# Minibinder mutants against an FHA domain-containing protein

The target is an FHA domain-containing protein from Chloroflexota.

Target sequence: MDLTMTIIIMSGVEDGTQLPFDANADGAINEGHWKISIGRREDNVLRLRNDTFVSRQHAYLHWRDSRWWLEDNSSTNGTFIENKSDFFNDIPVKGIVPIEVGQLFRIGRTWLRIQSDG

Starting binder sequence: MESARELARRLAREARPEVRRLARAGEFLGFLRLAKEILRRVRAKPDYDPSVHAELQAEYRRNLELYLEVRAEARRAQ

This is the structural model for those sequences.
Amino acid sequence: MDLTMTIIIMSGVEDGTQLPFDANADGAINEGHWKISIGRREDNVLRLRNDTFVSRQHAYLHWRDSRWWLEDNSSTNGTFIENKSDFFNDIPVKGIVPIEVGQLFRIGRTWLRIQSDG
Amino acid sequence: MESARELARRLAREARPEVRRLARAGEFLGFLRLAKEILRRVRAKPDYDPSVHAELQAEYRRNLELYLEVRAEARRAQ
């Protein structure tokens, strides 16, 4: 699978960090499904080690069906996406939901987005 | 007496210097706190309604775009 993706960290001590990922080097691939772990522990592909509100194994990003999905892995403090209809009511992720490039999402206290390729 | 709609527009515009400052400093959580404070003040108006809420959403999006643009500029200068 020839696919790349970049995450922008929007907050905290790592604010502004651009983290490139490559499907051939990062995460797991199964039948066109690219899975990226997110968590505080070092064995996560996307490591948020500086956020104590992030669980060790907090969430996953998935590329499948030609789109991104965000899955909460029963995290203690939750996974959220921005609410385009009401920016003050973050939408809690229950299970797995679609997300779009550029859409803000939050893992623990850390805001992130998938960078649009420009 | 200033309407909820007029207040929403005024507060969003008056916030822009602070939005720029927060963006240069990379303080996104500060930006969100500022946006929430604007909502709190506008929502307290007796004439707050769904159309005012939609206006506030539009103003928030404009300030978010400003934040992102200024933040990107600041990162390039570093």

None of these binders has been made or assayed, and all structures and binding effects are computed predictions.

## 1. L29Y

L29Y leaves predicted affinity essentially unchanged and is not kept. Leu29, in binder helix 2, only grazes target Ser11 and Trp111. Tyrosine packs against both and hydrogen-bonds to target Trp111 and the Arg109 backbone, but these added contacts bring no clear benefit.

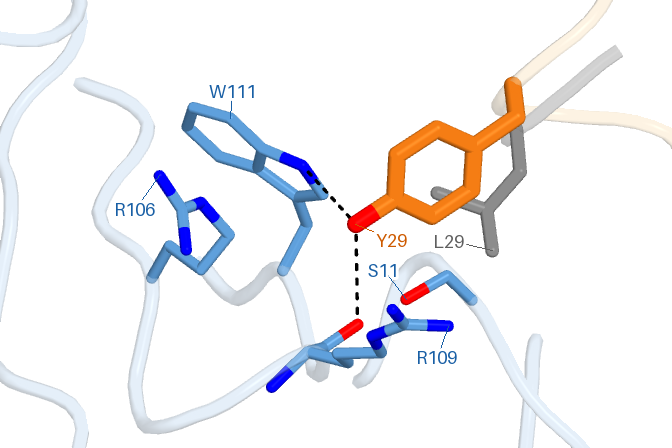
L29Y, with the old side chain in gray, the new one in orange, and target Ser11, Arg109 and Trp111 in blue. Dashes in these pictures mark polar contacts in a single prediction; the text follows the consensus of the predictions, so the two can differ.

## 2. F28M

With F28M, computed binding goes down sharply from the starting design. Phe28 of binder helix 2 rests against target Trp111, whereas the mutant cannot be placed reliably on the target. Flexible methionine may be a poor substitute for the ring's shape.

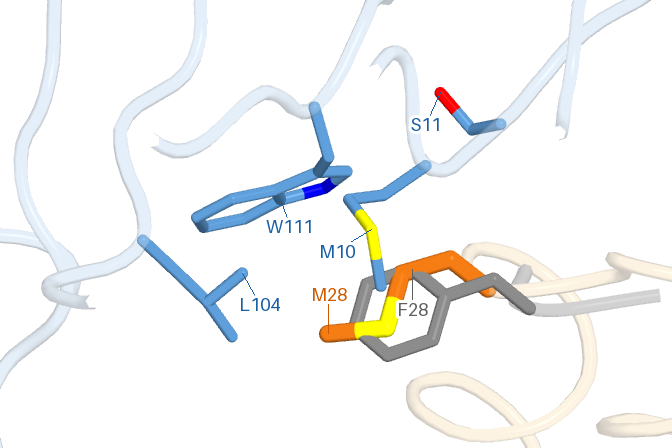
F28M near target Met10, Ser11, Leu104 and Trp111.

## 3. G26M

G26M is predicted to be very harmful. Gly26 lies in a binder loop, just within reach of target Asp15, and the mutant has no dependable binding geometry. The loop may need glycine's backbone freedom, or may lack room for a long side chain.

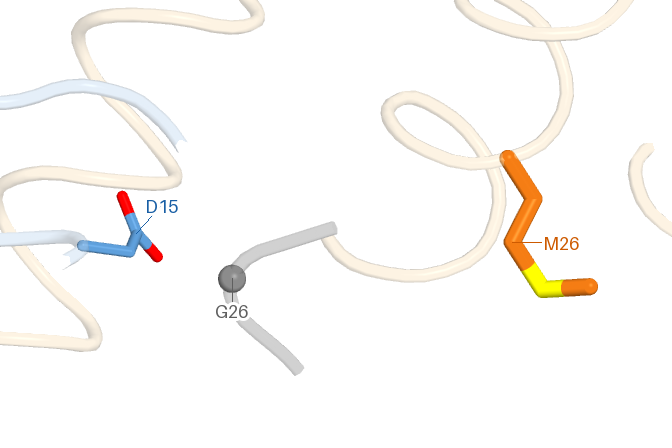
G26M overlaid on the earlier design's pose, beside target Asp15.

## 4. K36M

K36M is predicted to be harmless but no improvement, so the starting design stays. Lysine and methionine at this helix 2 position both lie against target Phe88, suggesting that either chain supplies enough nonpolar surface. Binder Leu68 also gains contact with target Arg113.

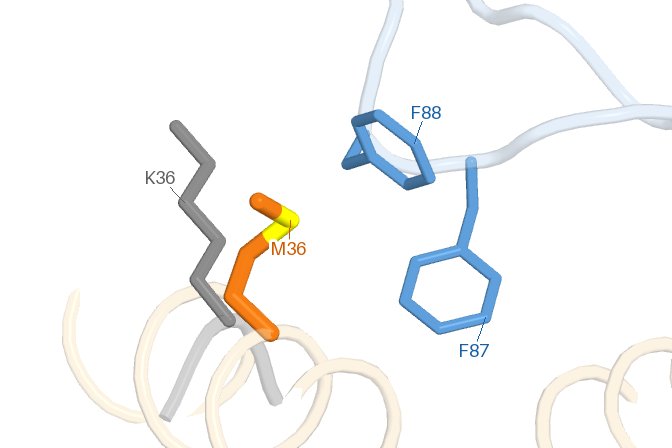
K36M beside target Phe87 and Phe88.

## 5. R71K

Predicted affinity decreases with R71K. Arg71 in binder helix 3 forms a salt bridge with target Asp15. Lysine keeps the charge, yet its complex is too uncertain to interpret, so arginine's reach or its broad hydrogen-bonding group may matter as well.

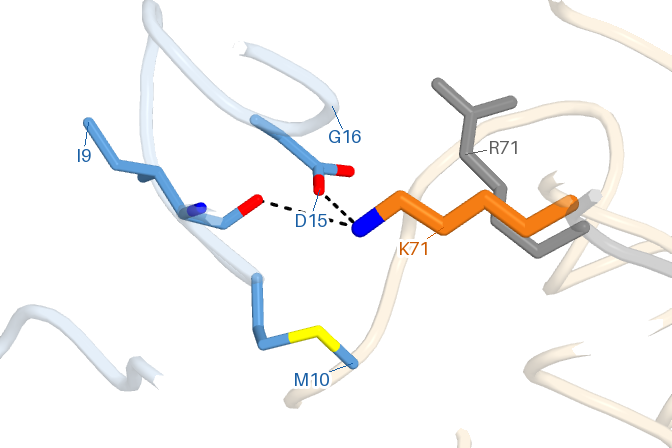
R71K near target Met10, Asp15 and Gly16.

## 6. F28I

F28I is predicted to destabilize the complex severely. No trustworthy pose shows what replaces the contact between binder Phe28 and target Trp111. Hydrophobicity alone seems insufficient, and isoleucine's branching next to the backbone may fit this helical site badly.

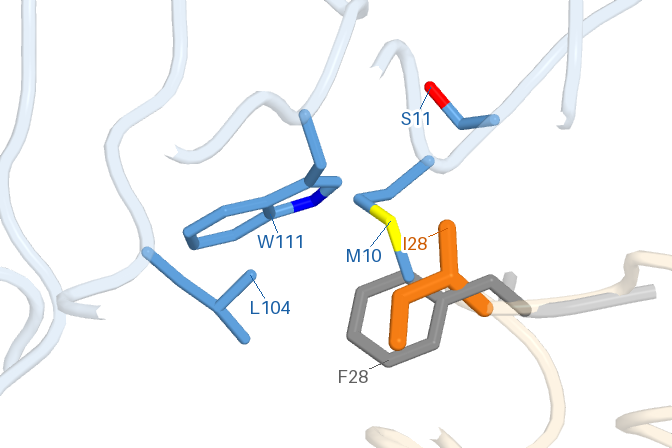
F28I with target Met10, Ser11, Leu104 and Trp111.

## 7. F28L+R75Q

Computed binding goes down with F28L+R75Q, and the starting design remains the best design so far. The mutations remove the ring that meets target Trp111 and a helix 3 arginine that touches target Gly16 near the like-charged Arg113. The mutant's placement is uncertain, and neither mutation can be blamed separately.

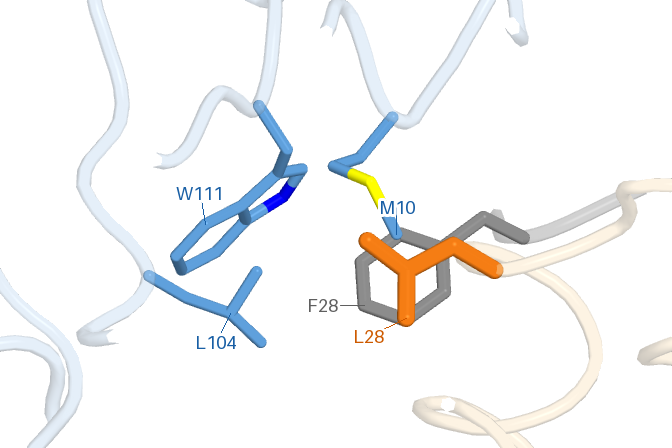
F28L in the double mutant, with target Met10, Leu104 and Trp111.

## 8. Q57S

Q57S greatly increases predicted affinity and gives the best design so far. Gln57 in binder helix 3 lies along target Ser85, Asp86 and Phe87, hydrogen-bonding to the backbones of Ser85 and Phe87. Serine keeps the Phe87 bond and touches target Phe88. In addition, binder Phe31 now meets target Phe87, while binder His53 hydrogen-bonds to target Asp86 and contacts Phe88. The shorter side chain probably lets this target loop settle more closely against the helices.

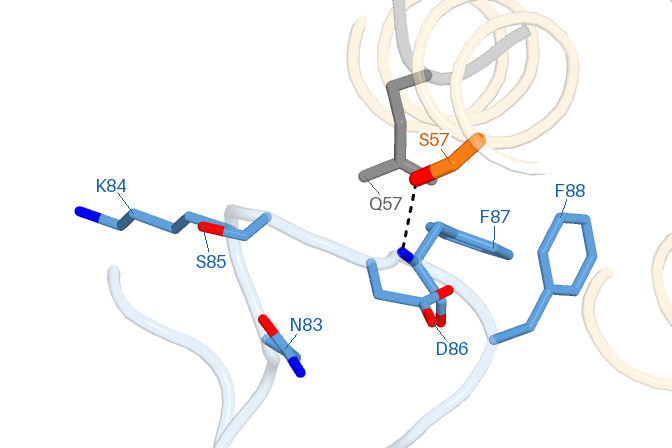
Q57S beside the target loop from Asn83 to Phe88.

## 9. L56Y

Added to the Q57S design, L56Y is predicted to be strongly harmful. Leu56 in binder helix 3 sits against target Phe88, but tyrosine contacts Phe87 instead. Binder His53 and Ser57 also lose Phe88, although Lys36 gains it, and binder Arg61 approaches the like-charged target Lys84. The bulky ring appears to disturb the fit of the loop.

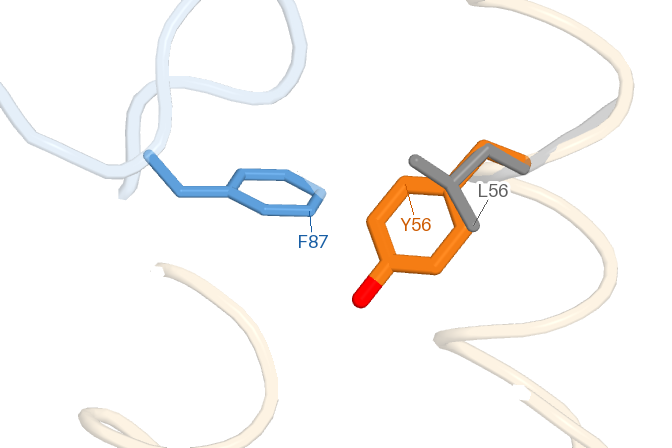
L56Y beside target Phe87, with the earlier binder overlaid on the new pose.

## 10. Y60M

Computed binding goes up with Y60M, which is carried forward alongside Q57S. Tyr60 in binder helix 3 contacts target Phe87, while methionine reaches both Phe87 and Phe88. Binder Ser57 gives up its own Phe88 contact. A flexible nonpolar chain plausibly conforms better to the neighboring rings.

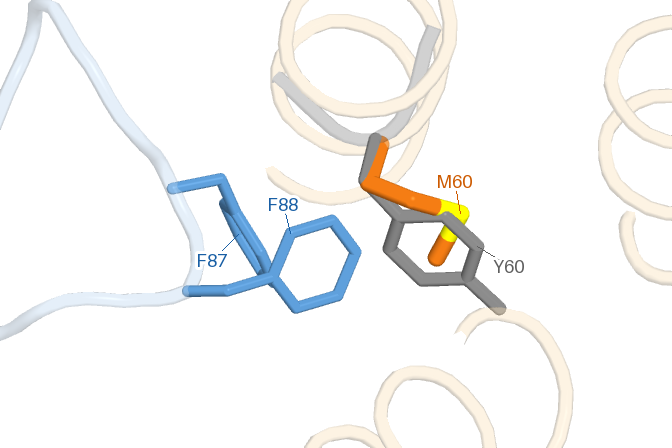
Y60M with target Phe87 and Phe88.

## 11. L29Y+R75L

L29Y+R75L is predicted to stabilize the complex, and both mutations join the best design so far. Where Leu29 simply touches target Ser11, tyrosine packs against Ser11 and Gly12 and hydrogen-bonds to Ser11 and the target Arg109 backbone. Binder Leu75 rests on target Gly16 and removes a positive charge from beside target Arg113. Binder Phe28 shifts from target Met10 to Ser11.

Relief of charge repulsion is a plausible explanation, since L29Y alone is neutral. That comparison uses the starting design, however, so neither mutation is isolated here.

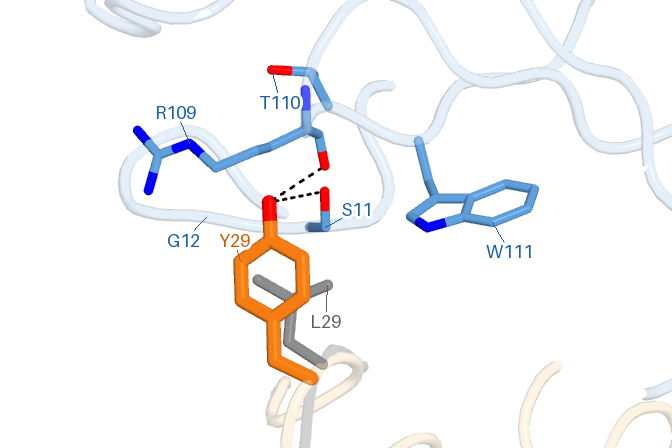
L29Y in the double mutant, with target Ser11, Gly12, Arg109 and Trp111.

## 12. L39V

L39V lowers predicted affinity relative to the best design so far. Valine in binder helix 2 still touches target Phe88, as leucine does, but binder Leu32 loses target Trp111. The shorter side chain, which is also less favorable in helices, may alter how helix 2 is seated.

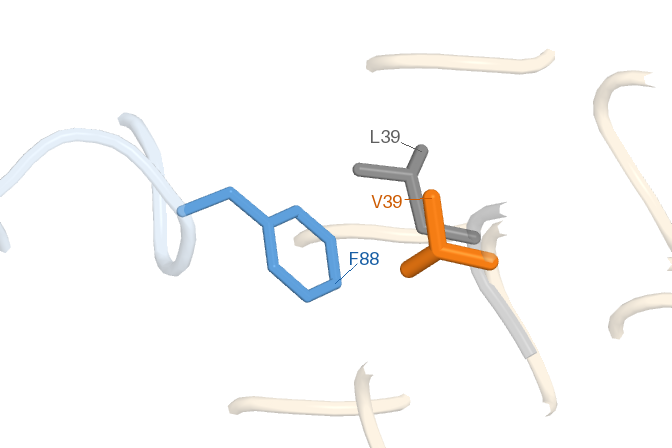
L39V beside target Phe88.

## 13. F28L

Computed binding holds about level with F28L, which is not retained. Leucine preserves the phenylalanine's contacts with target Ser11 and Trp111 and adds Met10. Binder Tyr29 trades its Ser11 hydrogen bond and Gly12 contact for packing and hydrogen bonding with target Trp111. Binder Leu32 gains target Phe87, and binder His53 loses target Phe88. An aromatic ring thus seems dispensable here, and the loss in mutant 7 could reflect R75Q or the earlier background.

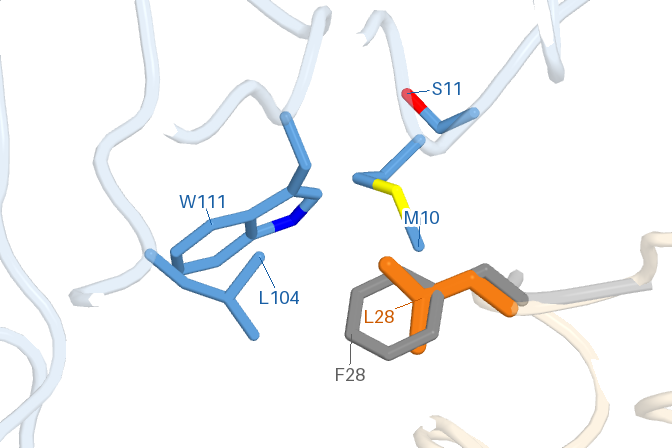
F28L among target Met10, Ser11, Leu104 and Trp111.

## 14. F31L

F31L is predicted to be roughly neutral, leaving the best design so far unchanged. Phe31 in binder helix 2 touches target Phe87, whereas leucine makes no consistent target contact. Binder Phe28 gains target Leu104, and binder Tyr29 again shifts toward target Trp111. Either these changes compensate or the Phe31 contact contributes little.

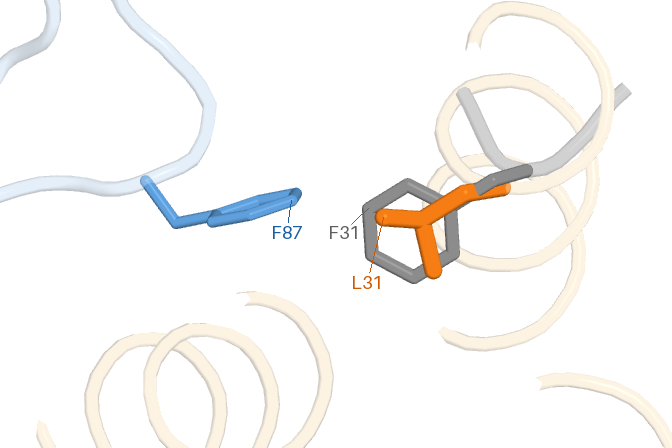
F31L near target Phe87.

## 15. R71E

R71E is predicted to destabilize the complex. The charge reversal replaces the salt bridge to target Asp15 with a pairing of like charges, although glutamate finds a new partner in target Arg113. Binder Phe28 gains target Met10 and a backbone hydrogen bond to Asp15, but target Ser11 loses its Phe28 contact and its hydrogen bond from binder Tyr29. The new salt bridge apparently does not repay these losses.

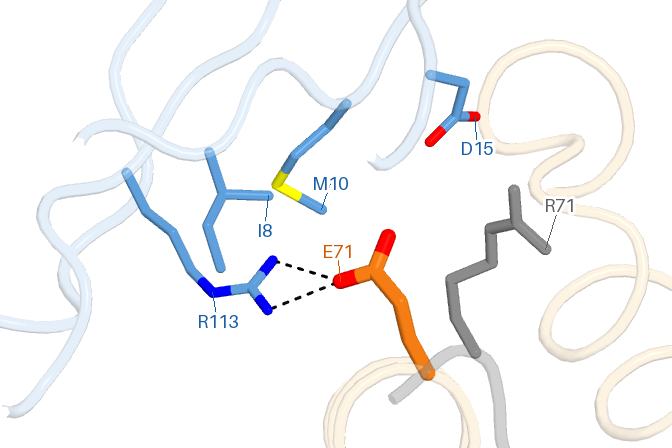
R71E with target Ile8, Met10, Asp15 and Arg113.

## 16. G26R+S57M

Predicted affinity decreases steeply with G26R+S57M. Binder Arg26 lies against target Asp15, which glycine hardly reaches, and hydrogen-bonds to its backbone. Binder Met57 touches target Asp86, Phe87 and Phe88 but forfeits serine's bond to the Phe87 backbone. Binder Leu32 moves from target Trp111 to Phe87, while binder Tyr29 turns toward Trp111. The earlier results for G26M and Q57S suggest that bulk at either position could be costly, but the two effects cannot be separated.

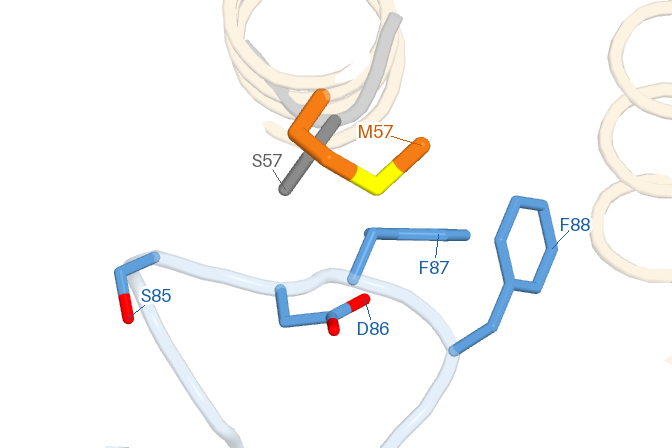
S57M in the double mutant, with target Ser85, Asp86, Phe87 and Phe88.

## Final design and interface preferences

The best design overall is mutant 11, which carries L29Y+Q57S+Y60M+R75L. It has a confidently modelled interface and is predicted to bind far better than the starting design.

Final binder sequence: MESARELARRLAREARPEVRRLARAGEFYGFLRLAKEILRRVRAKPDYDPSVHAELSAEMRRNLELYLEVRAEALRAQ

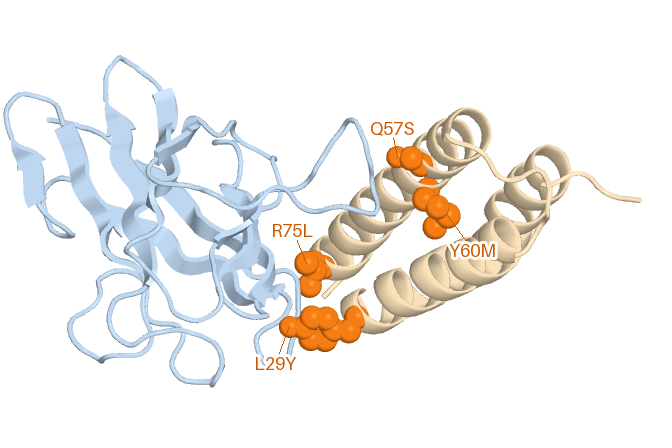
The final complex, with the target in pale blue, the binder in pale orange and the side chains that differ from the start as orange spheres.

The predictions favor a binder that surrounds target Phe87 and Phe88 with nonpolar side chains, here including Ala35, Leu39, Leu56, Met60 and Leu64. Binder position 57 does best with a small residue that hydrogen-bonds to the loop backbone. Binder His53 and Arg61 add polar contacts with target Asp86 and Glu82, respectively.

Around target Trp111, the favored binder has Leu32 and a phenylalanine at position 28, where leucine is also tolerated in the final background. Binder Arg71 is preferred opposite target Asp15. Tyr29 near target Ser11 and an uncharged Leu75 against target Gly16 are favored as a pair, while binder positions 31 and 36 tolerate the replacements tried.

The predictions argue against enlarging binder Gly26 or Ser57, and against methionine or isoleucine at 28, valine at 39, tyrosine at 56, and lysine or glutamate at 71. Added contacts alone do not reliably raise computed binding, which appears to depend more on side-chain fit and charge placement.